# Fitting a nanobody to a HicA toxin

How does a binder grip a surface that mixes opposite charges, histidine rings and small nonpolar patches? That is the problem posed by this site on a bacterial HicA family toxin from a type II toxin-antitoxin system. The structures and binding outcomes here all come from computation, not measurement.

Target: MSGLGPLKYNEFLRRLAKHGVEERAKGGKGSERILIRPEHPGSNKGPQYPIKHHGSGTTLGVGTIRAALRRFGINPNDL

Starting nanobody: QVQLVESGGGLVQAGDSLRLSCAASGRTDGIVWMGWFRQAPGKERERVASILLARGRTDYADSVKGRFTISRDNAKRTLYLQMNTLKPEDTAVYYCAAYITVSLVYWGQGTQVTVSS

This is the structural model for those sequences.
Amino acid sequence: MSGLGPLKYNEFLRRLAKHGVEERAKGGKGSERILIRPEHPGSNKGPQYPIKHHGSGTTLGVGTIRAALRRFGINPNDL
Amino acid sequence: QVQLVESGGGLVQAGDSLRLSCAASGRTDGIVWMGWFRQAPGKERERVASILLARGRTDYADSVKGRFTISRDNAKRTLYLQMNTLKPEDTAVYYCAAYITVSLVYWGQGTQVTVSS
Repeated sequence: MSGLGPLKYNEFLRRLAKHGVEERAKGGKGSERILIRPEHPGSNKGPQYPIKHHGSGTTLGVGTIRAALRRFGINPNDL
Repeated sequence: QVQLVESGGGLVQAGDSLRLSCAASGRTDGIVWMGWFRQAPGKERERVASILLARGRTDYADSVKGRFTISRDNAKRTLYLQMNTLKPEDTAVYYCAAYITVSLVYWGQGTQVTVSS
């Protein structure tokens, strides 16, 4: 947990991609997304975390980042 | 911008082993997943194995679990598929794939594997 600070949404996605996490659209709402860690590329199976953003440069708070990492079983030191 | 070149295919007998290689070149720093696919005549291309490069997490099709092993050598930018206890049903063209995203995928030319009974 130490060393974890706010990140811009796009930077968080870039770091998550190394762990196999993908962004998917959620319904018809433009600000809502689903993050998923699929079993293999393109799979719909695996842990999911709903997330809101208001643009690629939106800063995510540490609480949201920690919750997403916990859902995916990702150690913050490995992000 | 990524080139993939497979090698190591050939004609072998049932029960033999074979090791496929896939050399990656070009702008490879954005690759997230690599994998092996195969396509037998008259069949659709199917996933054989995949590996998440950053963490080494692997996944296998049920038909090859316990017999095939995917691995990589980061220093050489090479993906491997060790195929043990080969069966005639494994006969196919094997393709290497590299994923930048799920929708941006680079493919190799394929290498033929033929397993005779």

The site spans the target's helical A17, K18 and H19, strand residues E22 and R37, and loop residues G20 and P38 to G42. Numbering is sequential along each chain, and every mutation is in the nanobody.

## 1. V32D

V32, in CDR1, grazes target A17. How is V32D expected to bind relative to the starting design?

Much more weakly, by prediction. The variant has no reliable placement, perhaps because a charge is poorly tolerated in this nonpolar spot. Valine stays.

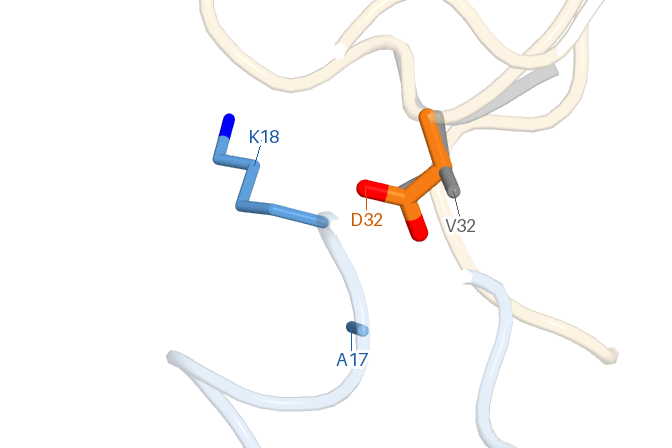
V32D laid onto the earlier pose near target A17 and K18, with the old side chain gray, the new one orange and target residues blue. Dashes in these pictures mark polar contacts in a single prediction; the discussion ignores those that don't recur across predictions.

## 2. L52V/R55S/V102L

In CDR2, L52 touches target H19 and G20, and R55 touches H19; V102, in CDR3, meets target E22. Is binding worse or better with L52V/R55S/V102L?

Neither: predicted binding is about the same, and the starting design stays. V52 keeps only target H19, S55 makes no lasting contact, and L102 adds target P41 and G42. Gains and losses may cancel.

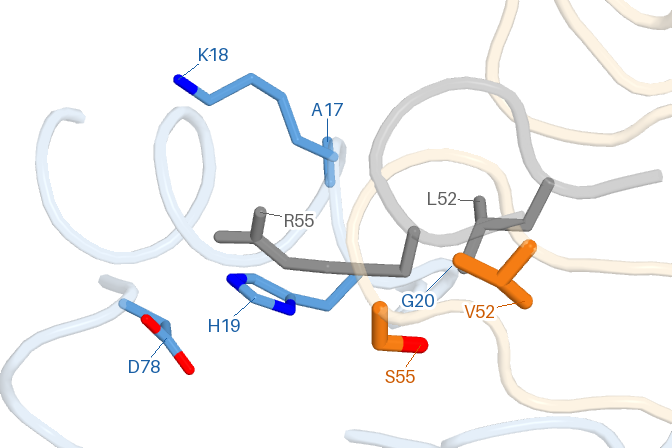
L52V and R55S near target K18, H19 and G20.

## 3. R55G

R55 leans against target H19. In which direction does R55G push binding?

Sharply upward in the prediction, making this the best design so far. Glycine has no stable contact, but its neighbors shift: V32 gains target K18, W33 gains E39, and A54 trades K18 for H19, while L52 loses G20. Shedding a long cation near the target's positive residues may let the loop settle. Serine brought no net gain in step 2, but it had company.

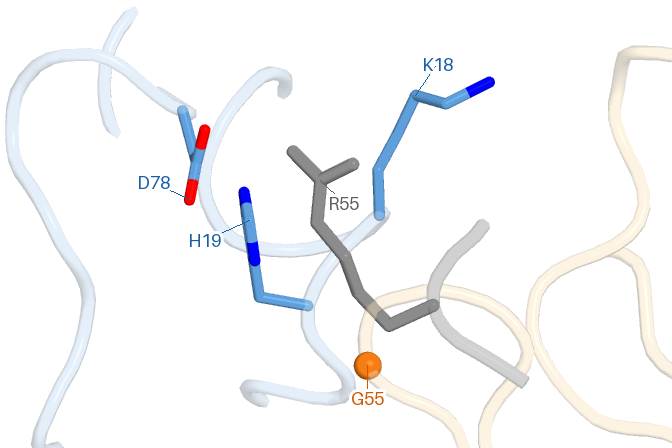
R55G near target K18, H19 and D78.

## 4. L52N

L52 rests against target H19. How is L52N expected to compare with the best design so far?

Binding is likely much impaired, so leucine stays. No dependable binding mode emerges; a polar amide probably covers the histidine ring less well.

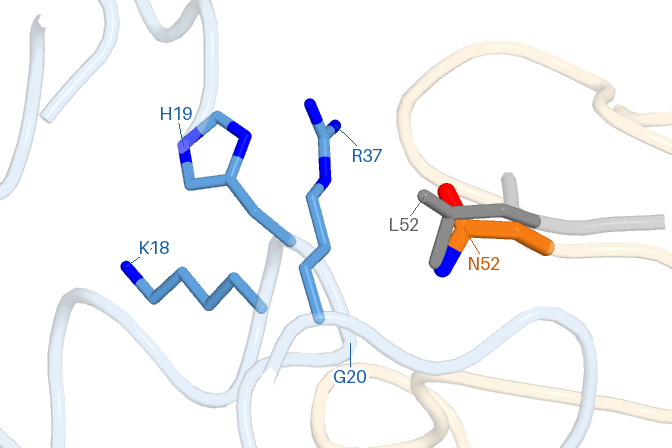
L52N near target H19, G20 and R37.

## 5. V32F/S50T/D59N

V32 touches target A17 and K18. In CDR2, S50 skims target E39, H40 and P41, while D59 lies against the like-charged E39. Does V32F/S50T/D59N weaken or strengthen binding?

Predicted binding weakens greatly, and the set is dropped. F32 trades target K18 for G20, T50 meets P41, and N59 meets H40, while W33 loses E39. The bulky phenylalanine may disturb W33, though no mutation is isolated.

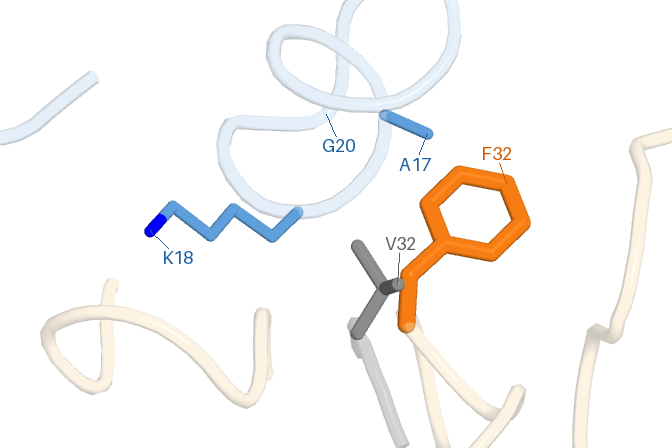
V32F near target A17, K18 and G20.

## 6. S50G

S50 only brushes target E39, H40 and P41. Which way does S50G move binding?

Steeply down in the model, so serine stays. G50 has no lasting contact, and W33 loses target G20 and E39. The small side chain may help hold the tryptophan in place.

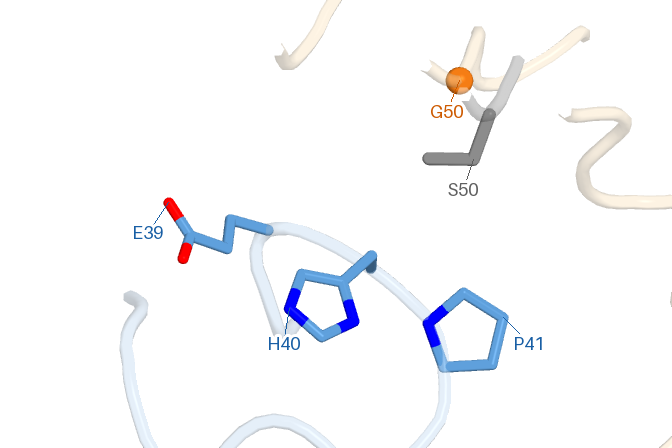
S50G near target E39, H40 and P41.

## 7. A54T/R57S/Y99M

A54 touches target H19. R57, in CDR2, hydrogen-bonds to the backbone of target P38 and E39, close to the like-charged R37. Y99, in CDR3, meets target P41. What is expected of A54T/R57S/Y99M?

Binding is likely far poorer, and none is kept. The complex cannot be modelled with confidence. Lost hydrogen bonds or a lost ring against the proline could each contribute.

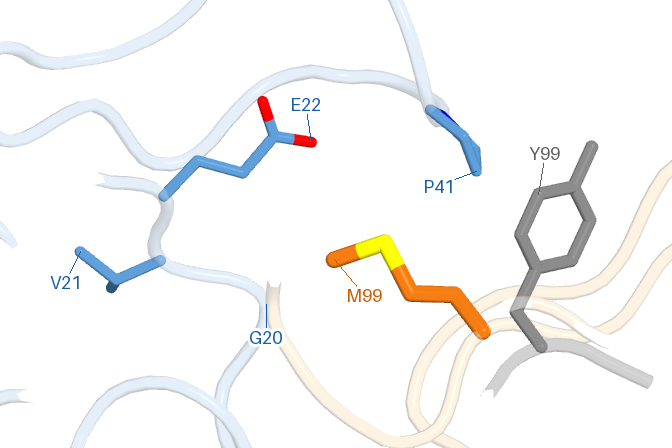
Y99M near target G20, E22 and P41.

## 8. V32G/V102I

V32 contacts target A17 and K18, and V102 contacts target E22 and P41. Is binding worse or better with V32G/V102I?

Far worse, by prediction, so both valines remain. G32 hardly reaches its partners, I102 only grazes target E22, and W33 loses G20. Looser packing at either position could be responsible.

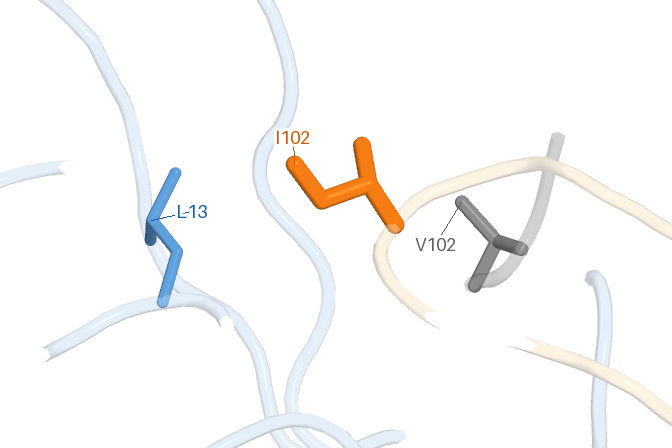
V102I near target L13, with the old binder laid onto the new pose.

## 9. S50T/D59W

S50 lightly touches target E39, H40 and P41, and D59 faces the negative E39. In which direction does S50T/D59W push binding?

Upward in the prediction, and the pair joins the best design so far. T50 sits against target H40 and P41. W59 hydrogen-bonds to target E39 and covers E39 and H40, and framework R47 gains a hydrogen bond to H40. Replacing repulsion with an aromatic donor plausibly helps, though threonine may share the credit.

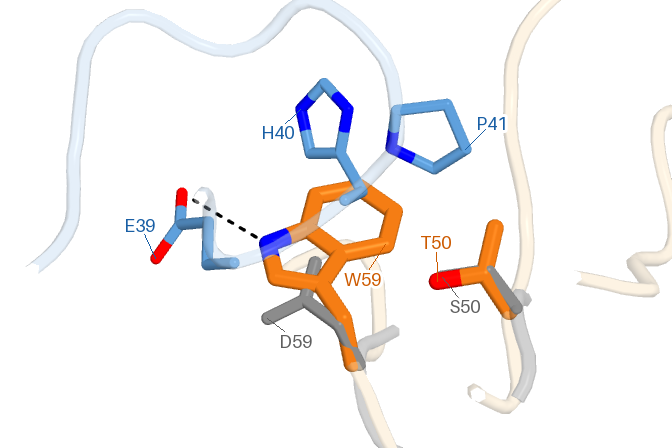
S50T and D59W near target E39, H40 and P41.

## 10. W59T/Y99Q

W59 hydrogen-bonds to target E39 and lies over H40, while Y99 rests on target P41. How is W59T/Y99Q expected to fare?

Binding is likely much reduced, so both rings stay. The variant finds no convincing position, probably because smaller polar side chains cannot replace the aromatic surfaces.

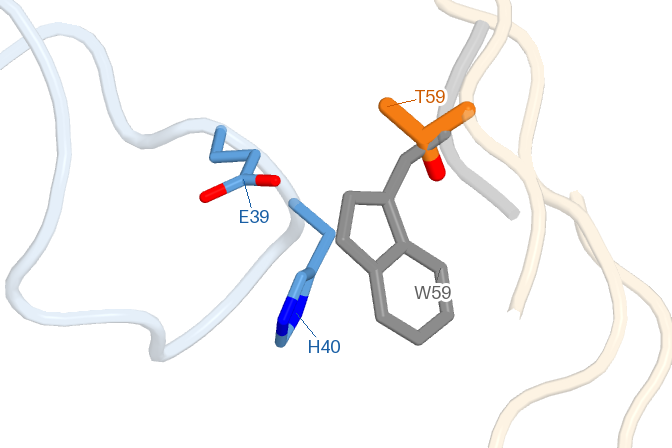
W59T near target E39 and H40.

## 11. W33E/L52N

W33, in CDR1, spans target G20, E39, H40 and P41, and L52 touches target H19. Does W33E/L52N hurt or help binding?

The prediction is a large loss, and the pair is discarded. No trustworthy complex forms. Glutamate may repel target E39, but L52N was already damaging alone.

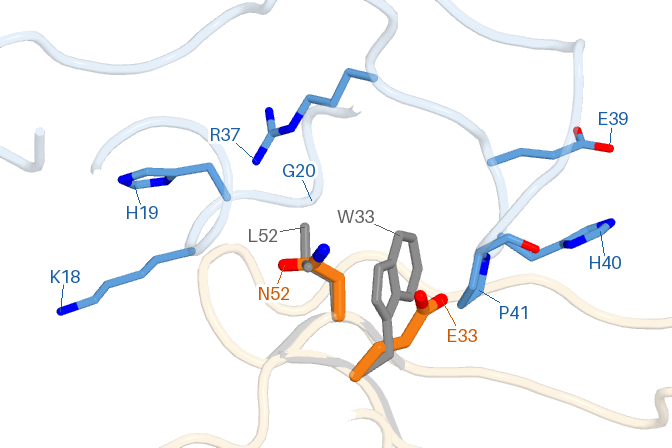
W33E and L52N laid onto the earlier pose near target H19, G20, E39, H40 and P41.

## 12. W33F/L52M/Y99F

W33 bridges target G20 and the E39 to P41 loop, L52 meets target H19, and Y99 meets target P41. Which way does W33F/L52M/Y99F move binding?

Far down, as computed, so the set is dropped. F33 keeps only target H40 and P41, M52 adds R37, and F99 still touches P41. Phenylalanine's shorter reach is a plausible cause, though it is not isolated.

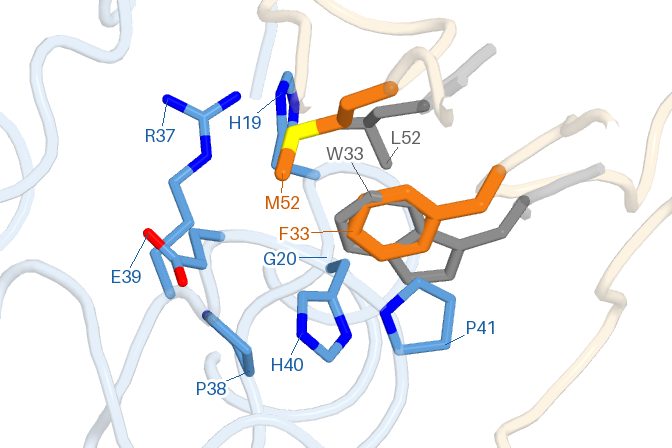
W33F and L52M near target H19, R37, H40 and P41.

## 13. V32D/W33D

V32 touches target K18, and W33 covers target G20, E39, H40 and P41. What is the expected result of V32D/W33D?

Binding is likely severely impaired, and neither is kept. The placement becomes uncertain. V32D was costly alone, and D33 presumably adds repulsion from target E39 while giving up surface.

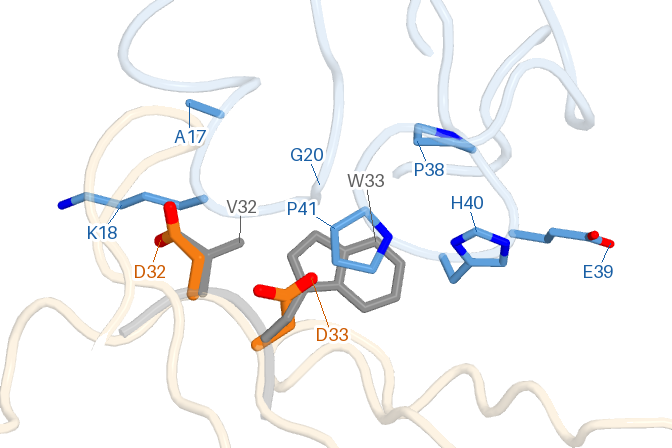
V32D and W33D laid onto the earlier pose near target K18, G20, E39, H40 and P41.

## 14. G55D/R57M/W59Y

G55 has no lasting contact, R57 now just grazes target E39, and W59 hydrogen-bonds to E39 and covers H40. Is binding worse or better with G55D/R57M/W59Y?

Better, by prediction, and all three carry forward. D55 forms a salt bridge with target R37, M57 lies along E39, and Y59 covers E39 and H40 without the hydrogen bond. W33 also reaches target P38. The more negative CDR2 probably suits target R37, though the contributions cannot be separated.

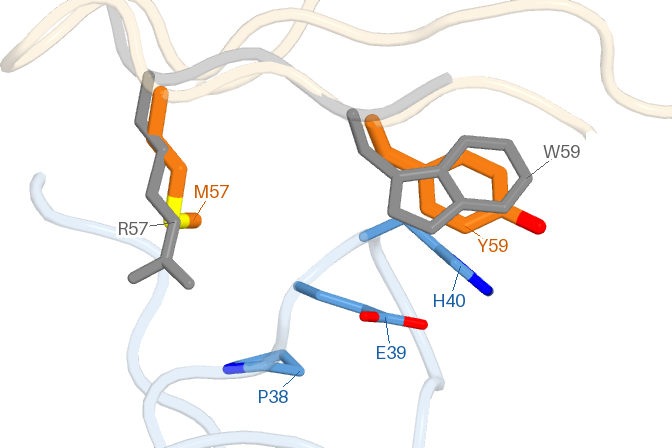
R57M and W59Y near target P38, E39 and H40.

## 15. W33L

W33 now stretches across target G20 and P38 to P41. In which direction does W33L push binding?

Strongly downward in the model, so tryptophan stays. No reliable pose remains, suggesting that hydrophobicity cannot substitute for a broad, flat ring.

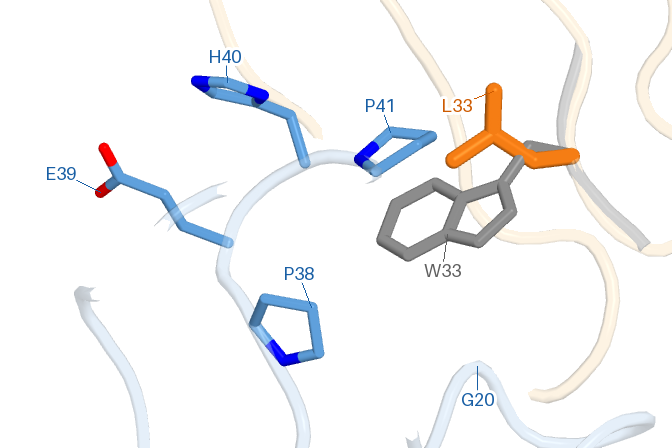
W33L laid onto the earlier pose near target G20 and P38 to P41.

## 16. W33R/D55G/M57R

W33 covers target G20 and P38 to P41, D55 pairs with target R37, and M57 touches target E39. How is W33R/D55G/M57R expected to compare?

Binding is likely far weaker, and the set is dropped. The model cannot settle on a complex. G55 and R57 were tolerated earlier, which casts most suspicion on losing the tryptophan.

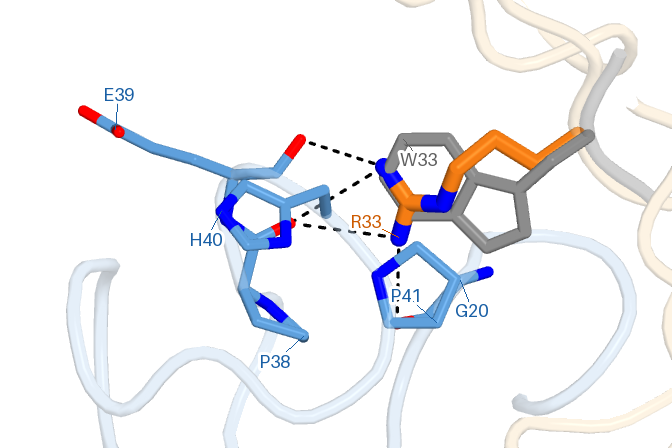
W33R near target G20 and P38 to P41.

## 17. V32Y/V102I

V32 touches target K18, and V102 touches target E22. Does V32Y/V102I weaken or strengthen binding?

Predicted binding weakens greatly, so both valines stay. Y32 adds target A17 and G20, I102 trades E22 for P41, and W33 loses G20, P38 and E39. As in step 5, a ring at position 32 may displace the tryptophan, though V102I could also contribute.

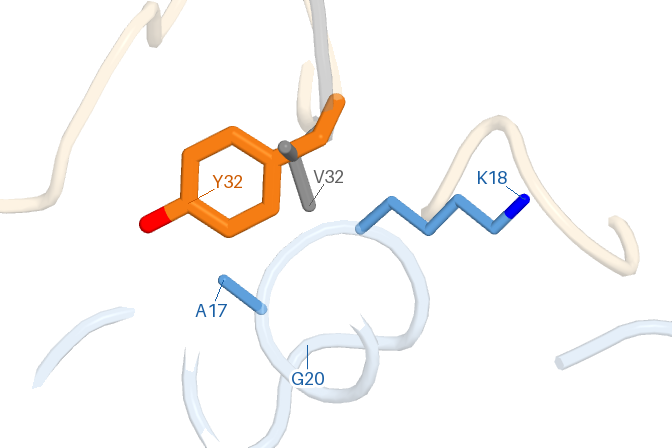
V32Y near target A17, K18 and G20.

## What the target wants

The best design overall comes from step 14 and carries S50T/R55D/R57M/D59Y. It is predicted to bind far better than the starting design, with a confidently modelled interface.

Final nanobody: QVQLVESGGGLVQAGDSLRLSCAASGRTDGIVWMGWFRQAPGKERERVATILLADGMTYYADSVKGRFTISRDNAKRTLYLQMNTLKPEDTAVYYCAAYITVSLVYWGQGTQVTVSS

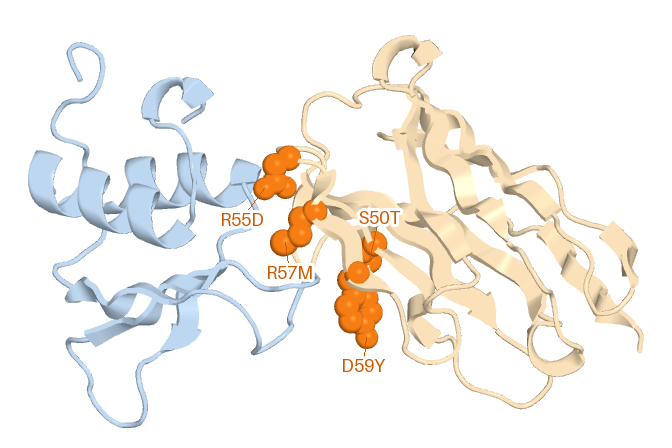
The final complex, with the target pale blue, the nanobody pale orange and side chains that differ from the start as orange spheres.

The predictions favor tryptophan at nanobody position 33, spanning target G20 and the P38 to P41 loop. Around it, they favor valine at 32 against target K18, a small side chain such as threonine at 50 against P41, and leucine at 52 and alanine at 54 against H19. Nanobody R47 hydrogen-bonds to target H40, Y99 rests on P41, and V102 meets E22.

They also favor an aromatic residue at 59 over target E39 and H40, and aspartate at 55 facing target R37, with methionine at 57, although these arrived in combinations.

The predictions argue against replacing W33, and against arginine at 55, asparagine at 52, glycine at 50 and aspartate at 32. Less certainly, they disfavor glycine or a large ring at 32, isoleucine at 102 and loss of the ring at 99.